Engineer: An asparagine on a target helix sits among hydrogen bonds from the antibody's heavy chain. The target is a DNA-binding XRE family transcriptional regulator from Eubacteriales.

Target: MKDIQITLAAARVNAGLTQSQVADRLHVGKQTIVNWEKGKTEPQIKQARALSEIYNMPLDFIFLPSESD

Starting Fv: VH: EVQLVESGAEVKKPGASVKVSCKASGYTFTDIQLHWVRQAPGQRLEWMGWIYPRNGNTKYSQKFQDRVTITRDTSASTAYMELSSLRSEDTAIYYCARPGFGYDRRRNVVSFSSLEYWGQGTLVTVSS VL: QSALTQPASVSGSPGQSITISCTGTSSDIGGNNYVSWFQQHPGKAPKLMLYDVSKRPSGVSSRFSGSKSGNTASLTISGLQAEDEADYYCSSLGDDLEIVFGGGTKLTVL

Co-folded model of the target and the binder:
Amino acid sequence: MKDIQITLAAARVNAGLTQSQVADRLHVGKQTIVNWEKGKTEPQIKQARALSEIYNMPLDFIFLPSESD
Amino acid sequence: EVQLVESGAEVKKPGASVKVSCKASGYTFTDIQLHWVRQAPGQRLEWMGWIYPRNGNTKYSQKFQDRVTITRDTSASTAYMELSSLRSEDTAIYYCARPGFGYDRRRNVVSFSSLEYWGQGTLVTVSS
Amino acid sequence: QSALTQPASVSGSPGQSITISCTGTSSDIGGNNYVSWFQQHPGKAPKLMLYDVSKRPSGVSSRFSGSKSGNTASLTISGLQAEDEADYYCSSLGDDLEIVFGGGTKLTVL
């Protein structure tokens, strides 16, 4: 079976963290987390690795939508 | 293949505590939240709280936060719910439940669904 | 903690469509909360029928559909069958990561 990934919002909710809590840990605004979860912007690789640690979820399991390249 | 198996029925006196277990199988226990929900006879479902087994973090319903403790033993793939200072109105079936994840075939990704997998329920009777 | 409002009972005949409502506020049903519906037969654990307003888990019949308008979510069952007779609960999962259930609706198939 192909490995299935999880959305950022689902990973966060599963980890039991509010958007404000994640924003505080990453030292970003809450709207940044909202925008990532809506797909309006993407986290940088360093931020994605931090999310993997915060959510206790392997980065390979987290769906990060690719840009059109 | 996901299974949640709860401990057997309990009869308790007012003022006692009860600890119900929920053994998980068919998935990696530490990866996914577990919730506890109760239902008194003829009454609606009441959410009690969740635990994230990887780190033990919990969230409790405001109604129960003074009396409920949810824990886990990761080596046994088992979650526990302990309710203290029991009263007759705590007579209920206590369920453990786990979220599911909805599949988007096109993107090969899942999103959070609701409580999809349920234990069989544990009847706790509180009587003098 | 706010409760979600459901009718106490609804009824329908085999083959009909029925709708069960679930009314909350702009901070739950009307907001960004995950809205779900559960079916419960007597003596059984609840079964998830719909999540995120209108999405069906695998194995749930397409006769079950969901929608939301304003502060009210709706579960519609088309082609009503005898085995649909059960209790139905809506629920909401919000920003505070707490779940709130509705009071439940008893569906009778006549």

What does the site look like?

Analyst: Numbering each chain sequentially, with HC for heavy and LC for light, that residue is target Asn14. HC CDR-H1 meets it, while CDR-H3 runs along target residues Lys2 to Thr7. All structures and binding effects here, however plausible, are computed predictions rather than measurements.

Engineer: What about HC D31I/Q33I? Asp31 makes a backbone hydrogen bond with target Asn14, and Gln33 bonds to target Val13 and Asn14.

Analyst: The pair is predicted to destabilize the complex greatly, leaving no reliable pose. Isoleucine side chains cannot hydrogen-bond, which may matter here, but the two effects aren't separated.

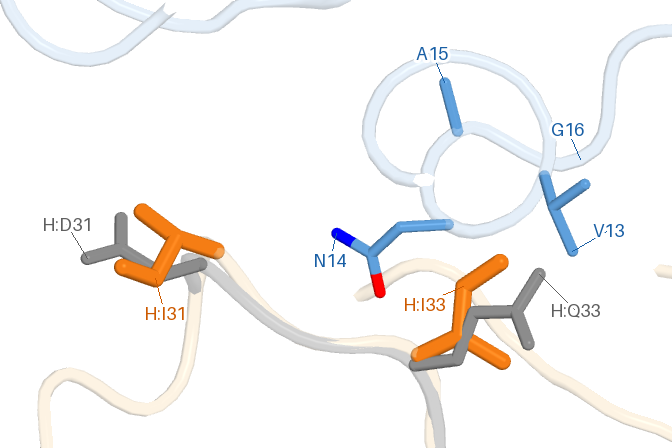
HC D31I/Q33I overlaid on the earlier pose near target Val13 to Gly16, with old side chains gray, new ones orange and target residues blue. Dashes in these pictures mark polar contacts in a single prediction; only those that persist from model to model count as bonds in the text.

Engineer: And LC Y34I? That CDR-L1 tyrosine only grazes target Ala9 and Val13.

Analyst: It's a far poorer predicted binder, with no dependable placement. Such light contact doesn't explain that; perhaps the ring supports neighboring antibody loops.

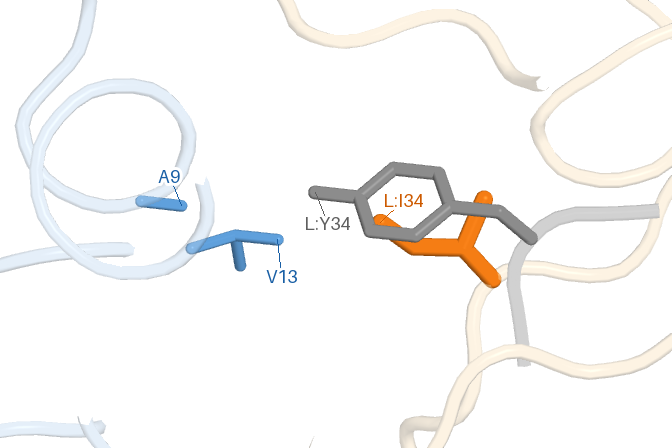
LC Y34I beside target Ala9 and Val13.

Engineer: LC Y34V/L97Y changes that tyrosine along with Leu97, which rests against target Val13, Gly16, Leu17 and Thr18.

Analyst: Predicted binding falls sharply, and the pose is again uncertain. Losing Tyr34 could suffice, so we can't judge tyrosine at 97.

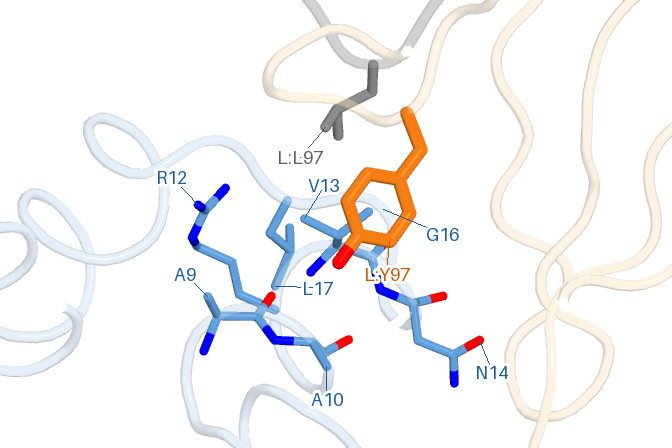
LC L97Y overlaid on the earlier pose near target Val13, Gly16 and Leu17.

Engineer: How about HC R54N/LC G31A? Arg54 leans on target Asn56, while Gly31 has no persistent target contact.

Analyst: This mutant is predicted to stabilize the complex and becomes the best design so far. HC Asn54 keeps the packing and adds a hydrogen bond to Asn56, while LC Ala31 stays off the target. Pairing the amides may help, though alanine could also steady its loop.

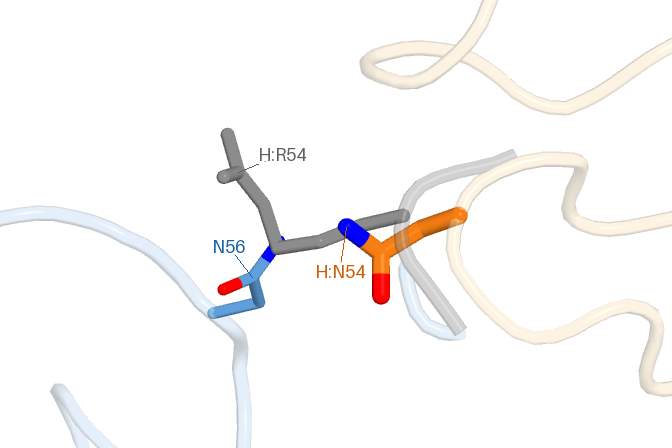
HC R54N beside target Asn56.

Engineer: In HC W50K/F112S, the tryptophan being replaced covers target Gly16, and the phenylalanine covers target Ala10 and Val13.

Analyst: We get a much poorer predicted binder that has no trustworthy pose. Broad rings probably cover these small nonpolar residues better than lysine or serine can, although either loss might dominate.

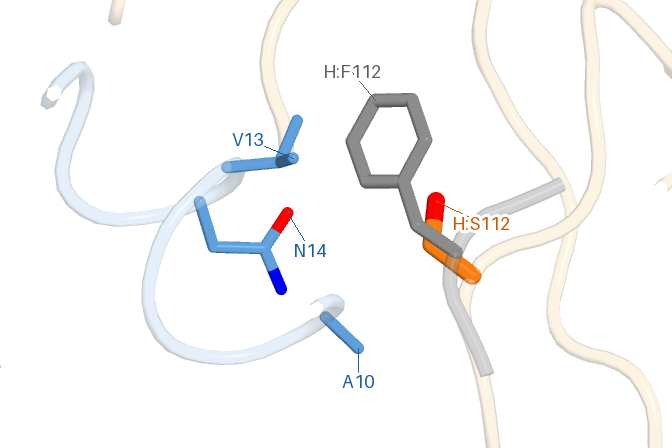
HC F112S near target Ala10, Val13 and Asn14.

Engineer: What does HC P99L do? This CDR-H3 proline makes no lasting contact with the target.

Analyst: It's a better predicted binder, so we carry it forward. Leu99 reaches target Asn14, and LC Asp95 gains a salt bridge to target Lys30. Some packing fades: HC Gln33 against Asn14, HC Asn54 against Asn56, and LC Leu97 against Val13. Leucine likely fills space that proline couldn't reach.

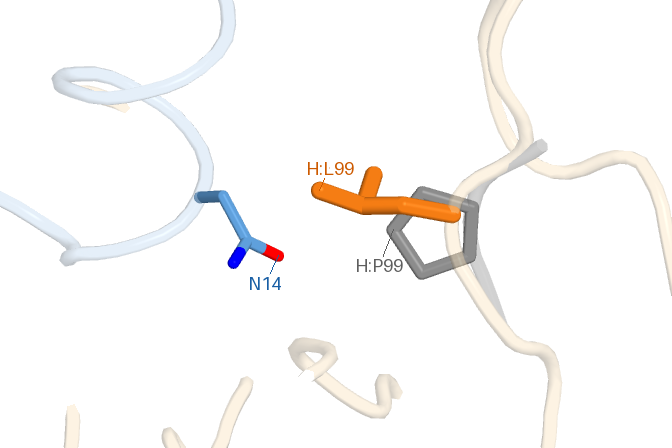
HC P99L beside target Asn14.

Engineer: Suppose we take HC D31I alone, where the contact is that backbone hydrogen bond with target Asn14.

Analyst: Against the best design so far, it's predicted to destabilize the complex severely. The bond survives, so contacts don't explain it. Aspartate may support the loop's shape or suit a solvent-exposed position.

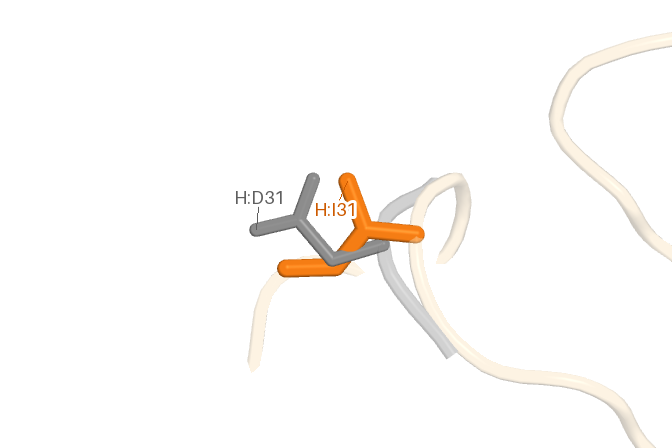
HC D31I, with no target residue close enough to be drawn.

Engineer: HC Y52F removes the hydroxyl from a ring lying against target Ala15. What happens?

Analyst: Predicted binding is essentially unchanged, so Tyr52 stays. Phe52 contacts both Ala15 and Asn14, and HC Gln33 regains its Asn14 packing. The hydroxyl appears dispensable.

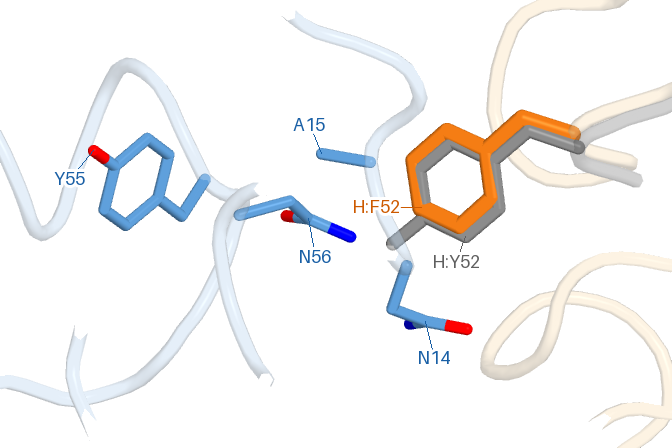
HC Y52F near target Asn14, Ala15, Tyr55 and Asn56.

Engineer: And HC N108D? Asn108 touches target Ile4, bonds to the Asp3 backbone and pairs backbones with Gln5.

Analyst: It comes out about level as a predicted binder and isn't kept. Asp108 merely brushes target Lys2 and Gln5, while HC Val110's packing on Ile6 and the Lys30 salt bridge disappear. Those losses cost surprisingly little, suggesting this edge is forgiving.

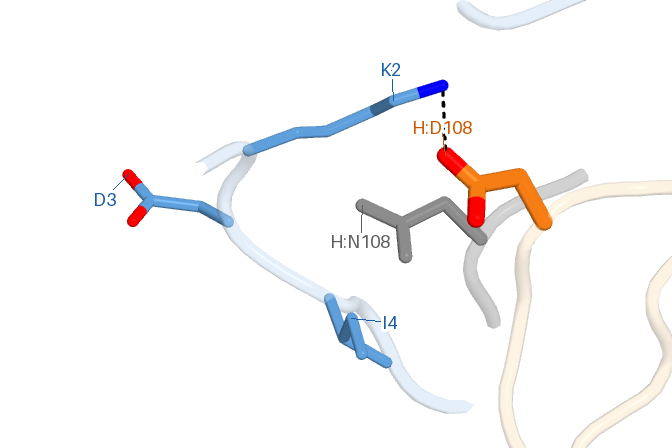
HC N108D near target Lys2, Asp3 and Ile4.

Engineer: Consider HC I32L/Y52Q. Ile32 hardly reaches target Asn14, and Tyr52 sits against target Ala15.

Analyst: Together they're predicted to destabilize the complex substantially. Leu32 remains marginal, and Gln52 trades Ala15 packing for a hydrogen bond to the Asn14 backbone. HC Phe112 picks up target Ala9, but HC Leu99 loses Asn14. Since phenylalanine is tolerated at 52, the ring may be what counts, though Leu32 could contribute.

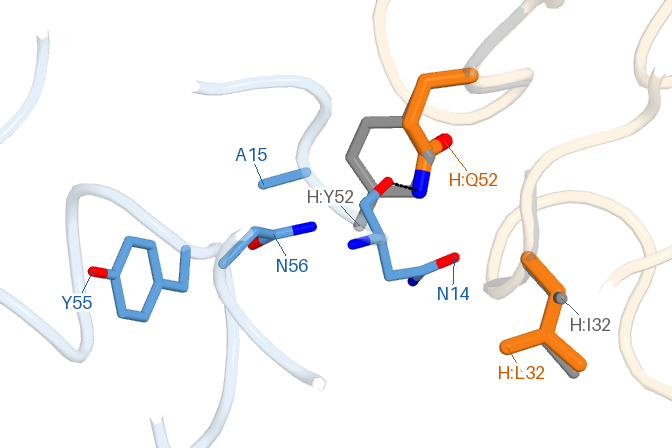
HC I32L/Y52Q near target Asn14, Ala15, Tyr55 and Asn56.

Engineer: HC F101Y/Y103F moves a hydroxyl between rings. Phe101 nestles against target Ile6, Ala10 and Asn14, and Tyr103 against target Ile4.

Analyst: That's a far poorer predicted binder. The pose shifts, leaving Tyr101 just skimming Asn14 and Phe103 just skimming Ile4. HC Asp31 and Gln33 lose their Asn14 hydrogen bonds, despite new contacts from HC Tyr52 and Phe112. A hydroxyl at 101 may fit badly in this largely nonpolar patch, but it isn't tested alone.

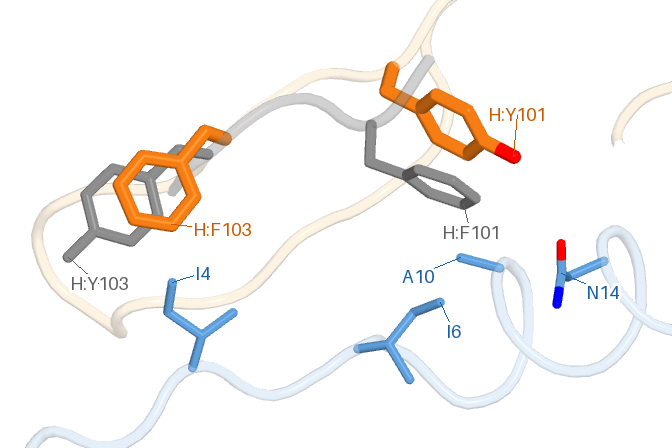
HC F101Y/Y103F near target Ile4, Ile6, Ala10 and Asn14.

Engineer: What about HC V110I/LC L97D? Val110 contacts target Ile6 and pairs backbones with Gln5 and Thr7. Leu97 lies across target Gly16 to Thr18.

Analyst: The combination is predicted to destabilize the complex. Ile110 keeps its contacts and adds Ile4, while Asp97 exchanges packing for a salt bridge to target Arg12. HC Gln33, Trp50 and Tyr52 gain contacts, but Asp31 and Gln33 lose hydrogen bonds around Asn14. The new charge pair plausibly fails to repay the lost packing and bonds.

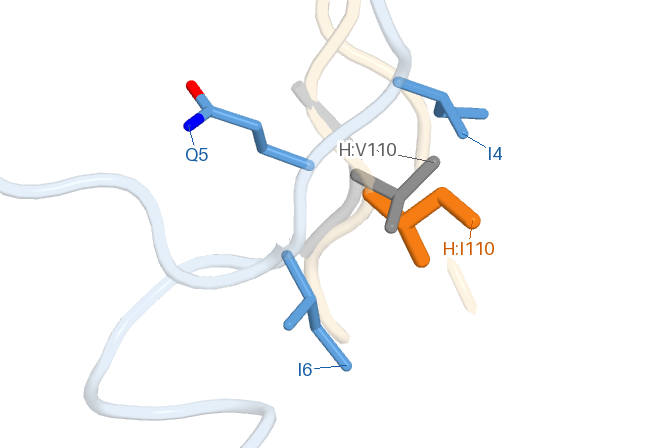
HC V110I beside target Ile4, Gln5 and Ile6.

Engineer: HC N57R/V110L changes the same valine, plus a CDR-H2 asparagine without regular target contact.

Analyst: Predicted stability hardly moves, and neither mutation is adopted. Leu110 keeps the backbone pairing and contacts both Ile4 and Ile6. Arg57 bonds to the target Gly16 backbone but approaches the likewise positive target Arg25, and the Lys30 salt bridge goes. Gains and penalties may cancel.

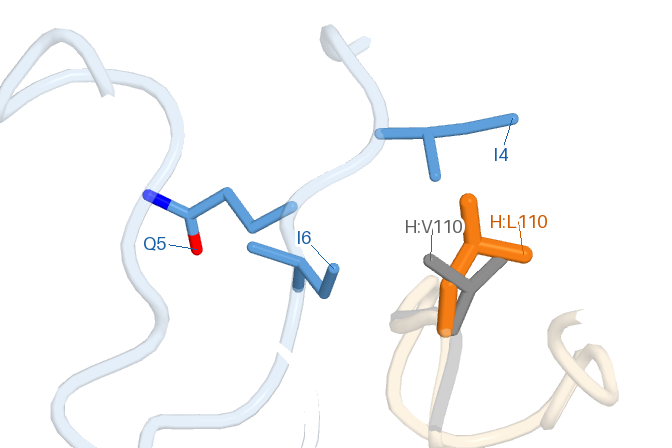
HC V110L beside target Ile4, Gln5 and Ile6.

Engineer: How does HC L99I/F101M fare? Both original residues contact target Asn14, with Phe101 also on Ile6 and Ala10.

Analyst: It's a much poorer predicted binder. Both replacements still reach Asn14, and Met101 retains Ile6 but misses Ala10. Shape seems to matter beyond hydrophobicity, whether through the missing ring or isoleucine's branching near the backbone.

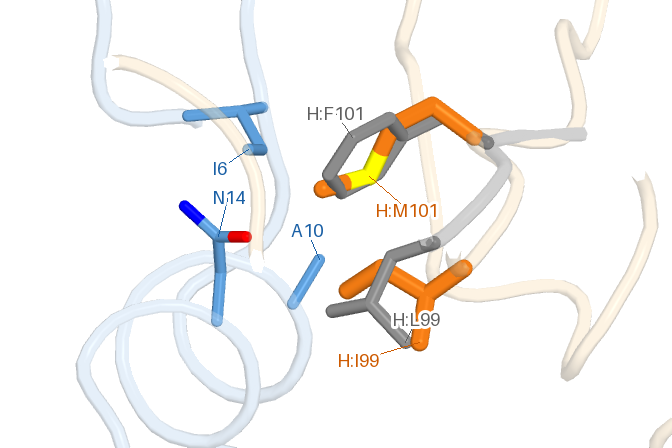
HC L99I/F101M near target Ile6, Ala10 and Asn14.

Engineer: And HC R107L/LC D96I? Arg107 lies against target Phe63, and Asp96 is only lightly in touch with target Thr18.

Analyst: These are predicted to destabilize the complex. Both replacements keep the same contacts, so the cause is unclear. Swapping charges for greasy groups may be unfavorable where solvent can reach.

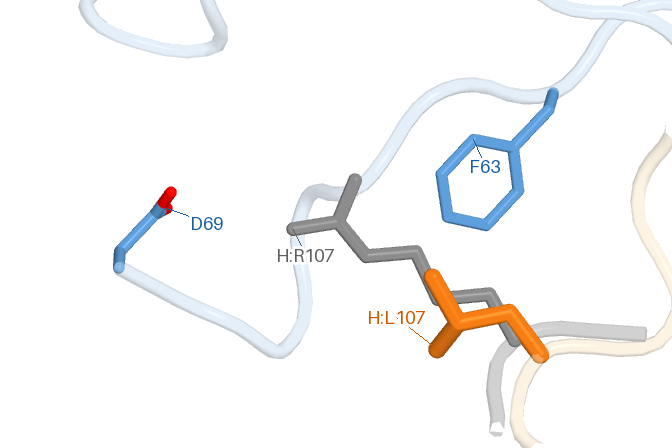
HC R107L near target Phe63 and Asp69.

Engineer: What about HC Y103L/V110L? Tyr103 rests on target Ile4, and Val110 on Ile6 alongside its backbone pairing.

Analyst: This mutant is a better predicted binder and is carried forward. Leu103 only grazes Ile4, while Leu110 covers Ile4 and Ile6 and preserves the backbone bonds. The smaller residue at 103 may make room for the larger one at 110, though neither is tested alone.

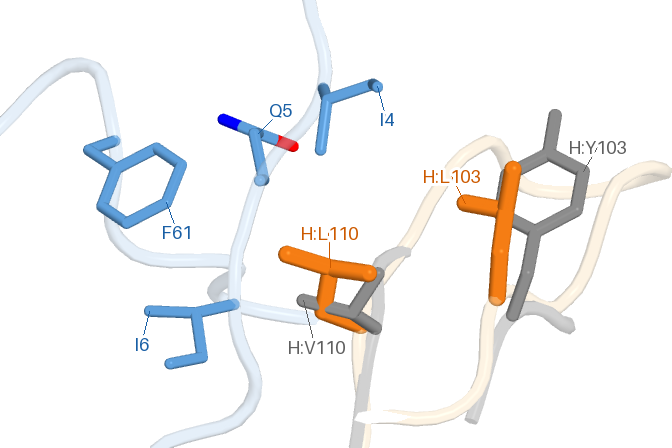
HC Y103L/V110L near target Ile4, Gln5, Ile6 and Phe61.

Engineer: Which design is best overall?

Analyst: That one, carrying HC R54N/P99L/Y103L/V110L and LC G31A. It's a far better predicted binder than the start, with a confidently modelled interface.

Final Fv: VH: EVQLVESGAEVKKPGASVKVSCKASGYTFTDIQLHWVRQAPGQRLEWMGWIYPNNGNTKYSQKFQDRVTITRDTSASTAYMELSSLRSEDTAIYYCARLGFGLDRRRNVLSFSSLEYWGQGTLVTVSS VL: QSALTQPASVSGSPGQSITISCTGTSSDIGANNYVSWFQQHPGKAPKLMLYDVSKRPSGVSSRFSGSKSGNTASLTISGLQAEDEADYYCSSLGDDLEIVFGGGTKLTVL

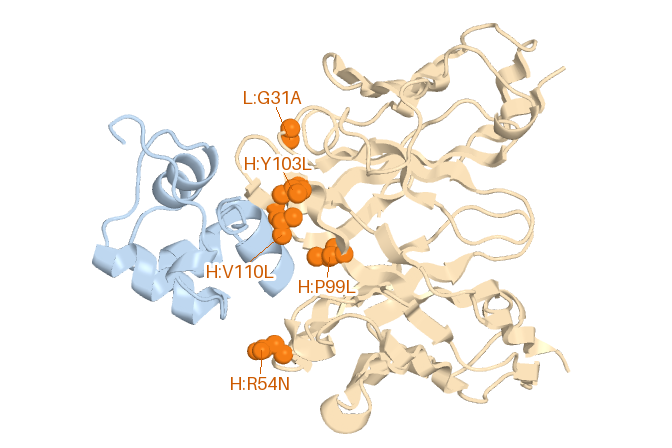
The final complex, with the target pale blue, the binder pale orange and side chains differing from the start as orange spheres.

Engineer: So what does this target want from a binder?

Analyst: The predictions favor surrounding target Asn14 with hydrogen bonds from HC Asp31 and Gln33 and packing from HC Leu99 and Phe101. Along target Ile4 to Thr7, they favor backbone pairing backed by aliphatic side chains, HC Val109 and Leu110, the latter accompanied by Leu103.

They also favor rings at HC 50, 52 and 112 over the target's small nonpolar residues, LC Leu97 across Gly16 to Thr18, and LC Tyr34 despite its light contact. LC Asp95 adds a salt bridge to Lys30.

Avoid isoleucine at HC 31 and small branched residues at LC 34. Judging from combined mutations, also be wary of altering HC Phe101, making peripheral charged residues hydrophobic, or trading nonpolar packing for a hydrogen bond or salt bridge.